# Substitutions in a minibinder against an LprI-domain protein

The target is a lysozyme inhibitor LprI N-terminal domain-containing protein from Hyphomicrobiales, and the sequence used may be just one domain of it. The site is a largely helical surface with flanking loops, addressed by a 79-residue minibinder.

Target sequence: MTGIVAIAIVPSESIAADIVPNFNITANCKAELAGGSSIGETLDSCINDERQAKDQLTQAWGTYSTTDKNACIKETSMDGKPSYVELQTCLEMAIESNARHGSKK

Starting binder: MKNLKEIYEALIRIARKLEGLDAEQIKRRVYKYRRYLKKQKKKVKDNKDEYDKDEIKEIEEYIDELLDLLKELLKKAKS

Folding the sequences together gives this model.
């Protein structure tokens, strides 16, 4: 009742940083398999991996920097078929890069 | 504004951590990294005007190196 459709009205920049994006897991998995996977991947295994990645991202979402989240969402969304596995991989790379920076000594 | 070279070097280091894992774990990681690399390759191809020829060649060489490493890790896990 409060008309808090504010999420729909508020600029999307904060929303992108605040919550894990909602991707279409099944469509993304179908597109991956259509691209000619040579490792014996099935639709069910792809969907399971996507669901696991989504759950892990949801649990850790607040620990990522806003800069990394925005960059990785943009990267994984550029072809219109975003994936939680790809988003997680991008963030994993950013964290590894940052850790190497701090441990270079 | 991340340096693509830095990202691909991080991918190589993470892929090498796979050497101690069992075959099932390696296959899942290989799938994740292959999918990511295919999208990065398409990104470079679709945005060639944003890169010069030397940058494109360097990125493609890093991607090919990672794909070769993943193939070797998968091969070892199967044997």
């Amino acid at each position: 009742m409060t008309g808090i459709v504010a999420i729909a009205i508020v600029p999307s920049e904060s929303i992108a940083a605040d919550i894990v994006p909602n991707f279409n897991i099944t469509a993304n998995c179908k597109a991956e398999l259509a691209g000619g996977s040579s490792i014996g991947e099935t639709l069910d295994s792809c969907i399971n991996d996507e669901r696991q990645a989504k759950d892990q991202l949801t649990q850790a979402w607040g620990t990522y920097s806003t800069t990394d989240k925005n960059a990785c969402i943009k990267e994984t969304s550029m072809d219109g078929k975003p994936s939680y596995v790809e988003l997680q991989t991008c963030l994993e790379m950013a964290i590894e890069s940052n850790a190497r920076h701090g441990s270079k000594k | 504004m991340k340096n693509l070279k830095e990202i691909y070097e991080a991918l190589i280091r993470i892929a090498r951590k796979l050497e101690g894992l069992d075959a099932e774990q390696i296959k899942r990681r290989v799938y994740k990294y292959r999918r990511y690399l295919k999208k990065q390759k398409k990104k470079v191809k679709d945005n060639k005007d944003e890169y010069d020829k030397d940058e494109i060649k360097e990125i493609e060489e890093y991607i090919d190196e990672l794909l070769d490493l993943l193939k070797e890790l998968l091969k070892k896990a199967k044997s």

The target's site mixes acidic residues, including E32, E75, D79, E86, E92 and E96, with nonpolar ones such as I39, M78, V85 and M93. The starting binder lays its first helix against target M93 and E96, while its second helix, rich in lysine and arginine, crosses much of the remaining surface.

All structures here are computed, and so is every judgment of whether binding rises, falls or holds. Each design is built on and compared with the template, the best binder so far. Substitutions always refer to the binder.

## Y33N

Y33, in the binder's second helix, rests against target T89. Replacing it with asparagine gives a predicted loss, and the template stands. The variant cannot be placed on the target with confidence. A small amide probably cannot fill the space that the aromatic ring occupies.

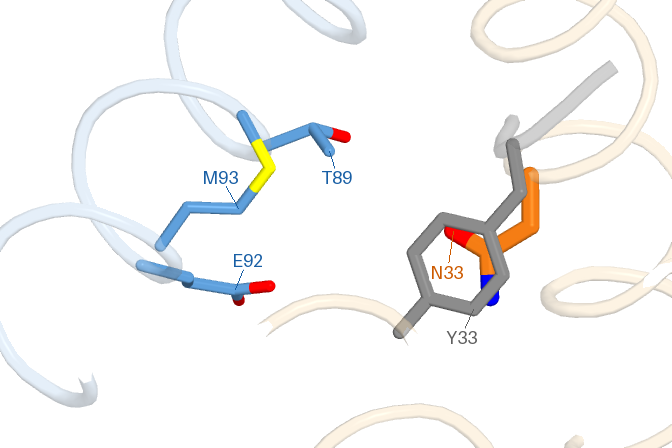
Y33N near target T89, E92 and M93, with the old side chain gray, the new one orange and target residues blue. Each close-up shows one of several predicted models, with close polar atoms joined by dashes; a bond that most other predictions lack is treated as absent in the text.

## R34F

Next along the helix, R34 lies against I39 in a target loop. Phenylalanine here is predicted to boost binding, and this design becomes the template. F34 meets the same isoleucine, which likely prefers a nonpolar ring to a side chain ending in a charge.

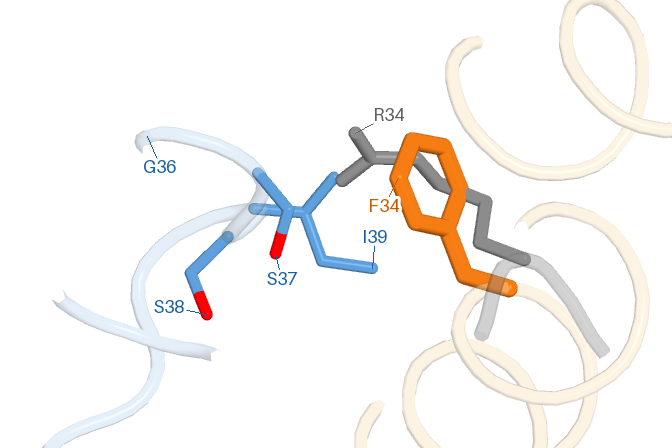
R34F beside the target loop of G36, S37, S38 and I39.

## K27R

Binder K27, also in the second helix, has no lasting contact with the target. Exchanging it for arginine brings a large predicted loss and is not kept. No reliable binding arrangement emerges, and the contacts do not explain why so conservative a substitution costs so much.

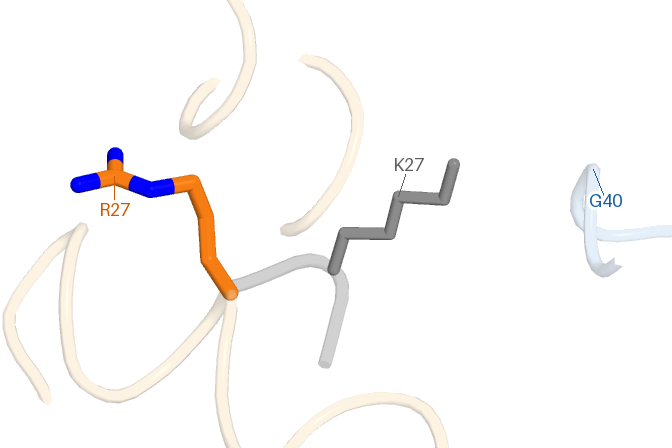
K27R with target G40.

## V30L and R35Q

In the second helix, V30 makes no consistent target contact, whereas R35 forms salt bridges with target E32 and E50. Together the substitutions are predicted to diminish binding, so the template stays. The variant's position is uncertain. Removing a positive charge from between acidic partners is a plausible cause, but the bulkier L30 could also contribute.

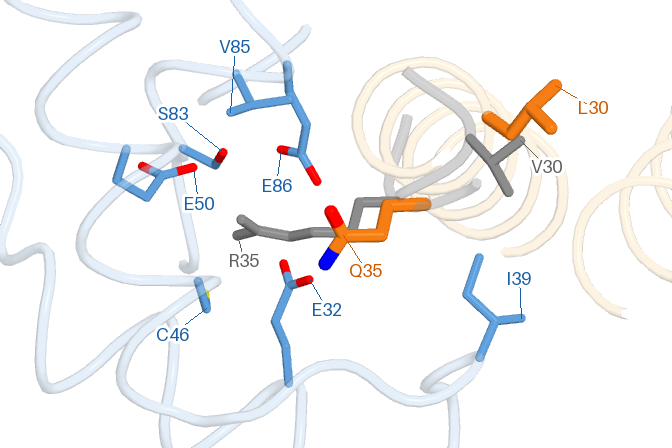
R35Q and V30L, laid onto the earlier design's pose, near target E32, I39, C46, E50, V85 and E86.

## K2E, K32L and Y36F

Binder K2, in the first helix, touches target S97 and hydrogen-bonds to N98. In the second helix, K32 leans on target V85, and Y36 covers target E86, T89, C90 and M93. Predicted binding is essentially unchanged, and the template is retained.

Binder E2 loses its hold, L32 touches target D49 and V85, and F36 keeps the tyrosine's partners except C90. The tyrosine hydroxyl appears dispensable, although opposing effects could be cancelling.

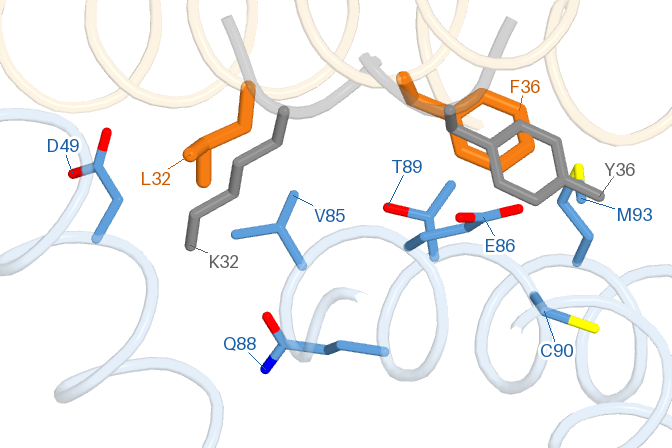
Y36F and K32L among target D49, V85, E86, Q88, T89, C90 and M93.

## N47H and E50F

Both positions lie in the loop after the binder's second helix. N47 only grazes target M78, and binder E50 has no steady partner. The pair yields a large predicted gain and enters the template.

F50 now packs against target M78, while H47 brushes target D79. Elsewhere, binder E6 gains a hydrogen bond to target H101 and binder R28 loses one to target Q52. Covering methionine with a ring while removing a negative charge near an acidic surface is an attractive explanation, but the two substitutions are not separated.

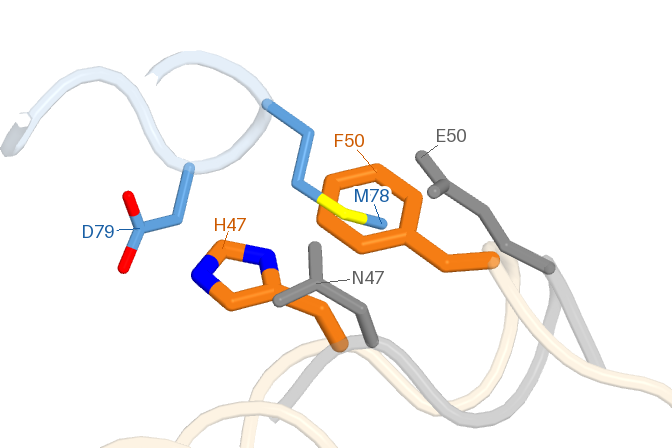
E50F and N47H near target M78 and D79, with the old binder laid onto the new pose.

## K38R and F50A

Second-helix K38 skims target S37 and S38, and loop residue F50 sits on target M78. This combination is predicted to diminish binding sharply and is dropped. R38 gains a hydrogen bond to target S38 and a salt bridge to E41, but A50 no longer holds the methionine. The lost packing may outweigh the new polar contacts.

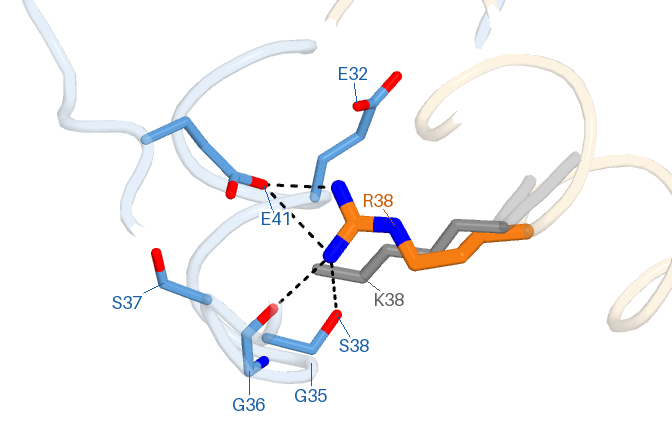
K38R near target E32, G35, G36, S37, S38 and E41.

## K42R

K42, late in the binder's second helix, finds no regular partner. Arginine produces a predicted gain and is carried forward. R42 forms salt bridges with target E32 and D79, and binder K38 picks up a hydrogen bond to target S38. Since the charge is unchanged, arginine's longer reach and broad guanidinium group are the likely advantages.

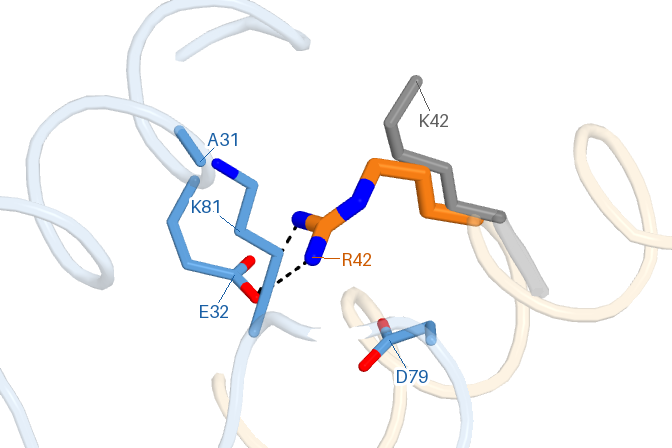
K42R with target A31, E32, D79 and K81.

## E6Q, R13F and F50L

In the first helix, E6 touches target H101, while R13 pairs with target E96 but lies close to the like-charged R100. Loop residue F50 contacts target M78. The result is a large predicted loss, leaving the template as it was.

Q6 lets go of the histidine, F13 packs on target E92, M93 and E96, and L50 still reaches M78. Binder I7 and A10 also lose packing. Giving up the salt bridge may unsettle the first helix, though leucine could also be a poorer fit at position 50.

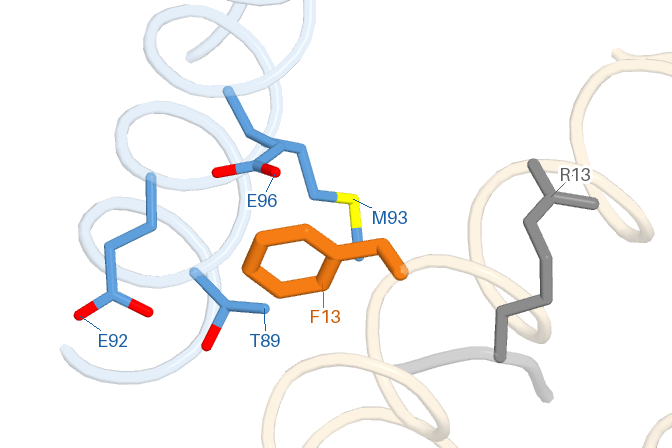
R13F near target T89, E92, M93 and E96, with the old binder laid onto the new pose.

## R29L and K32Q

Second-helix R29 lightly touches target E92, and binder K32 forms a salt bridge with it while resting on target V85. Changing both is predicted to diminish binding greatly, so neither is kept. L29 has no stable contact, and Q32 hydrogen-bonds to target T89 and E92. Removing both positive charges near this glutamate may be the problem, since the earlier design with K32L kept R29 and held level.

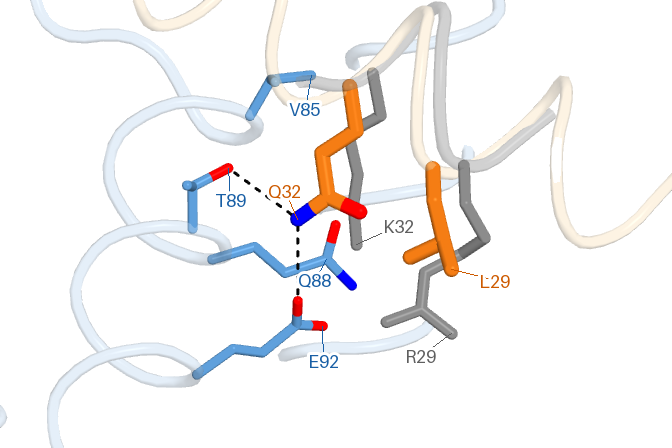
K32Q and R29L near target V85, Q88, T89 and E92.

## I7Q, E19P and D54E

First-helix I7 packs against target M93. E19, in the same helix, and D54, in the third, have no persistent target contacts. The three substitutions are predicted to boost binding and all join the template.

Q7 still lies on M93, and P19 and E54 remain without partners. Binder K38 gains a salt bridge to target E41 and hydrogen bonds to the backbone of target E32 and G36, while some first-helix contacts disappear. A subtle repositioning may be responsible, but no single substitution can be credited.

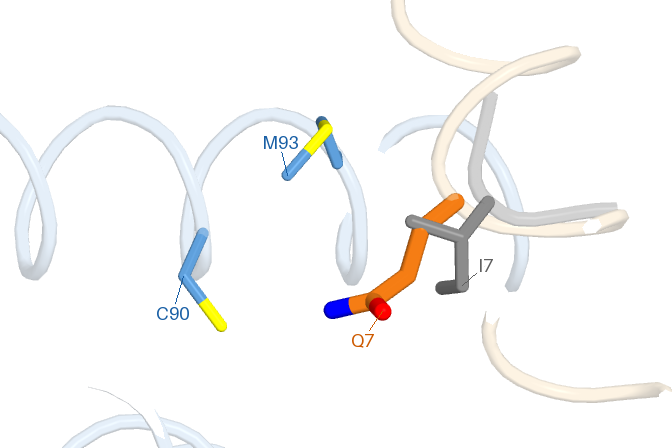
I7Q with target C90 and M93.

## Q40R, R42I and H47N

Second-helix Q40 hydrogen-bonds to target E86, R42 pairs with target E32, and loop residue H47 touches target D79. A large predicted loss follows, and the template is unchanged. R40 finds a salt bridge with target E75, but I42 has no steady contact and N47 barely reaches target M78. The new ion pair apparently does not make up for the interactions surrendered.

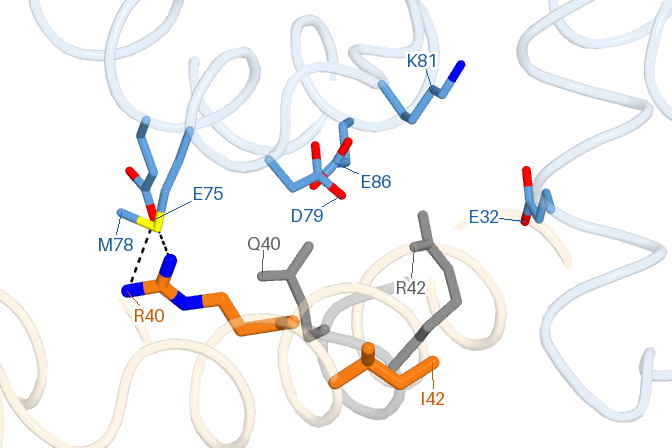
Q40R and R42I among target E32, E75, M78, D79, K81 and E86.

## I14V

I14, in the first helix, nestles against target E92, M93 and E96. Shortening it to valine is predicted to diminish binding, so isoleucine stays. V14 retains only E96, suggesting that the extra carbon is needed to reach across this patch.

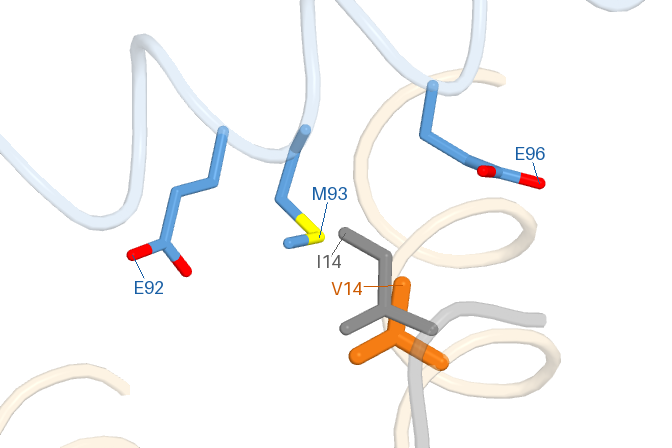
I14V facing target E92, M93 and E96.

## I14A, K32A and K43F

Binder I14 packs around target M93, and binder K32 bonds to target Q88 and E92. K43, late in the second helix, forms salt bridges with target E75 and E86, hydrogen-bonds to the E75 backbone and touches M78. Replacing all three gives a large predicted loss and is not carried forward. No trustworthy placement is found, probably because packing and charge pairing are removed at several places at once.

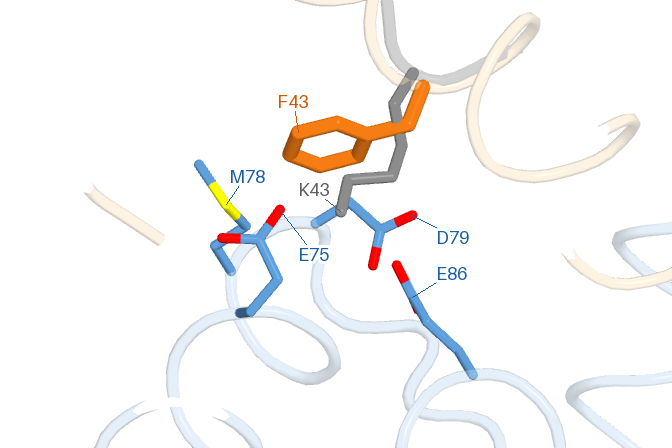
K43F, laid onto the earlier design's pose, near target E75, M78, D79 and E86.

## F34R, R42K and F50K

Binder F34 contacts target I39, R42 pairs with target E32, and F50 covers target M78 and D79. This design is predicted to diminish binding substantially, and the template holds. R34 and K50 make only glancing contacts, and K42 has no steady one. Two of these substitutions undo individually favorable ones, so the loss need not come from position 50 alone.

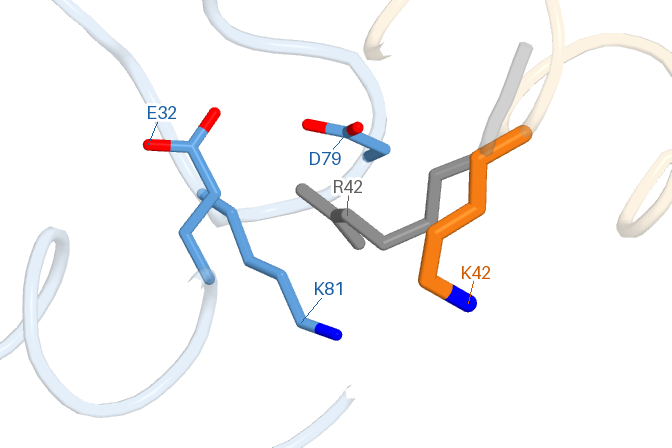
R42K near target E32, D79 and K81.

## K39L and F50N

Second-helix K39 forms salt bridges with target D79 and E86, hydrogen-bonds to the backbone of target T76 and K81, and packs on target E32 and E86. F50 lies over target M78 and D79. The predicted loss is large, and both substitutions are discarded. L39 keeps only its contact with E32, and N50 disengages. Leucine cannot replace lysine's polar network, which likely compounds the loss of the ring.

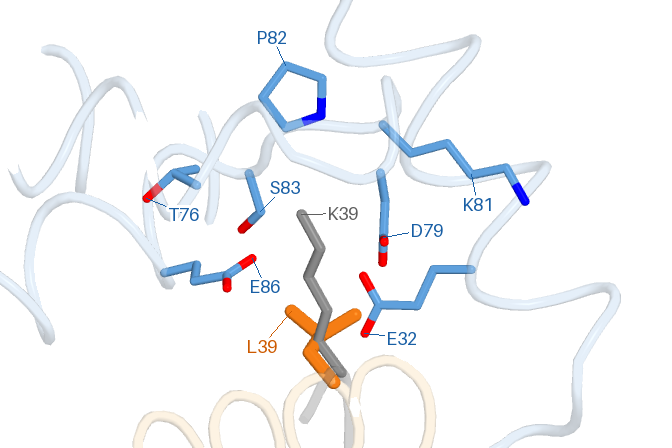
K39L amid target E32, T76, D79, K81, P82, S83 and E86.

## R42S and F50Y

Binder R42 pairs with target E32, and F50 packs on target M78 and D79. Serine and tyrosine together give a predicted loss, so the template remains. S42 has no lasting contact, while Y50 keeps M78 but not D79. The missing salt bridge is a likely cause, though the added hydroxyl on the ring may matter too.

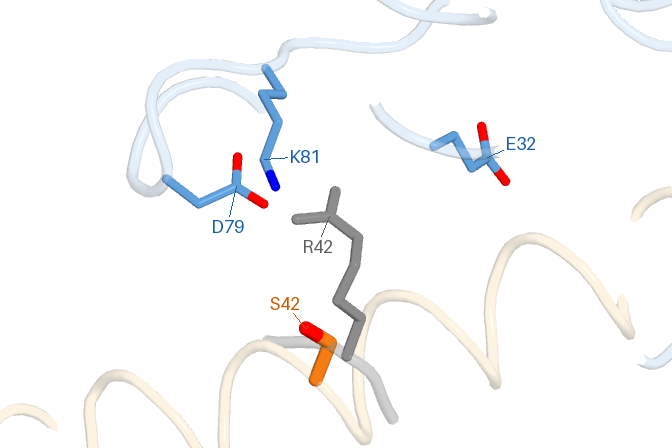
R42S near target E32, D79 and K81.

## F34L

Second-helix F34 rests on target I39. With leucine, predicted binding is about the same, and the template keeps phenylalanine. L34 packs against the same isoleucine, suggesting that this position needs nonpolar bulk more than aromaticity.

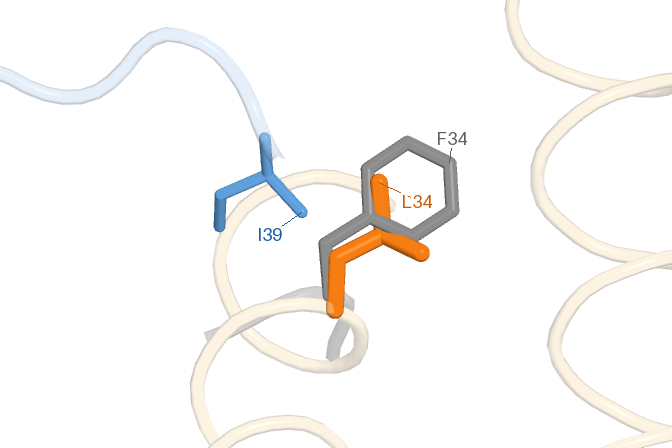
F34L against target I39.

## K32G and R42F

Binder K32 hydrogen-bonds to target Q88 and pairs with E92, while R42 pairs with target E32. These substitutions are predicted to diminish binding strongly and are not adopted. G32 scarcely touches target V85, and F42 finds no steady partner. Both salt bridges are gone, and glycine may also destabilize the helix.

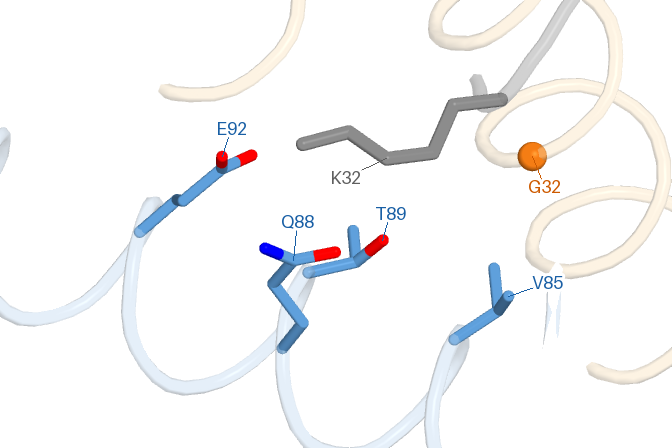
K32G near target V85, Q88, T89 and E92.

## The overall best design

The best design carries I7Q, E19P, R34F, K42R, N47H, E50F and D54E. It shows a large predicted gain over the starting binder, and its interface is modelled with confidence.

Final binder: MKNLKEQYEALIRIARKLPGLDAEQIKRRVYKYFRYLKKQKRKVKDHKDFYDKEEIKEIEEYIDELLDLLKELLKKAKS

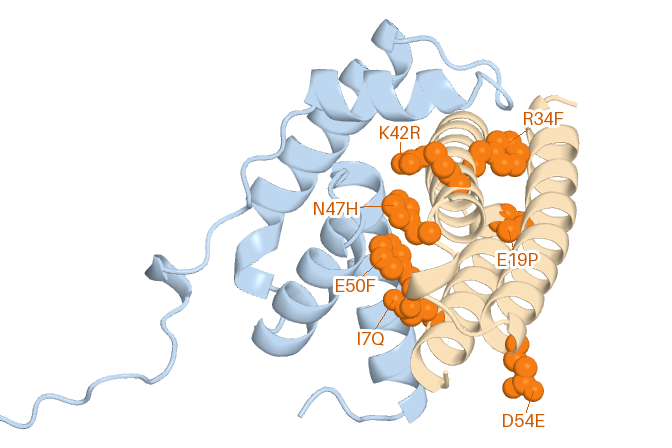
The final complex, with the target pale blue, the binder pale orange and side chains that differ from the start shown as orange spheres.

## What this target wants from a binder

The predictions favor well-fitted packing around a positively charged second helix. For packing, they favor isoleucine over valine at binder position 14 against target M93, tyrosine over asparagine at 33 against target T89, and phenylalanine or leucine at 34 against target I39. Either tyrosine or phenylalanine appears to suit position 36. Phenylalanine at 50 against target M78 is also favored, although it is only ever changed alongside other positions.

For charge, the clearest predicted preference is arginine at binder position 42, reaching target E32. Binder K39 and K43 serve the target's E75, D79 and E86 cluster, while binder R13, K32, R35 and K38 pair with target E96, E92, D49 and E41, respectively. Support for these comes from modelled contacts and combined substitutions, so their individual worth is less certain.

The predictions argue against trimming the packing residues to small side chains, stripping several positive charges from the interface, or placing arginine at binder position 27. They also caution against trading an established contact for a new salt bridge, since an added ion pair does not by itself bring a predicted gain.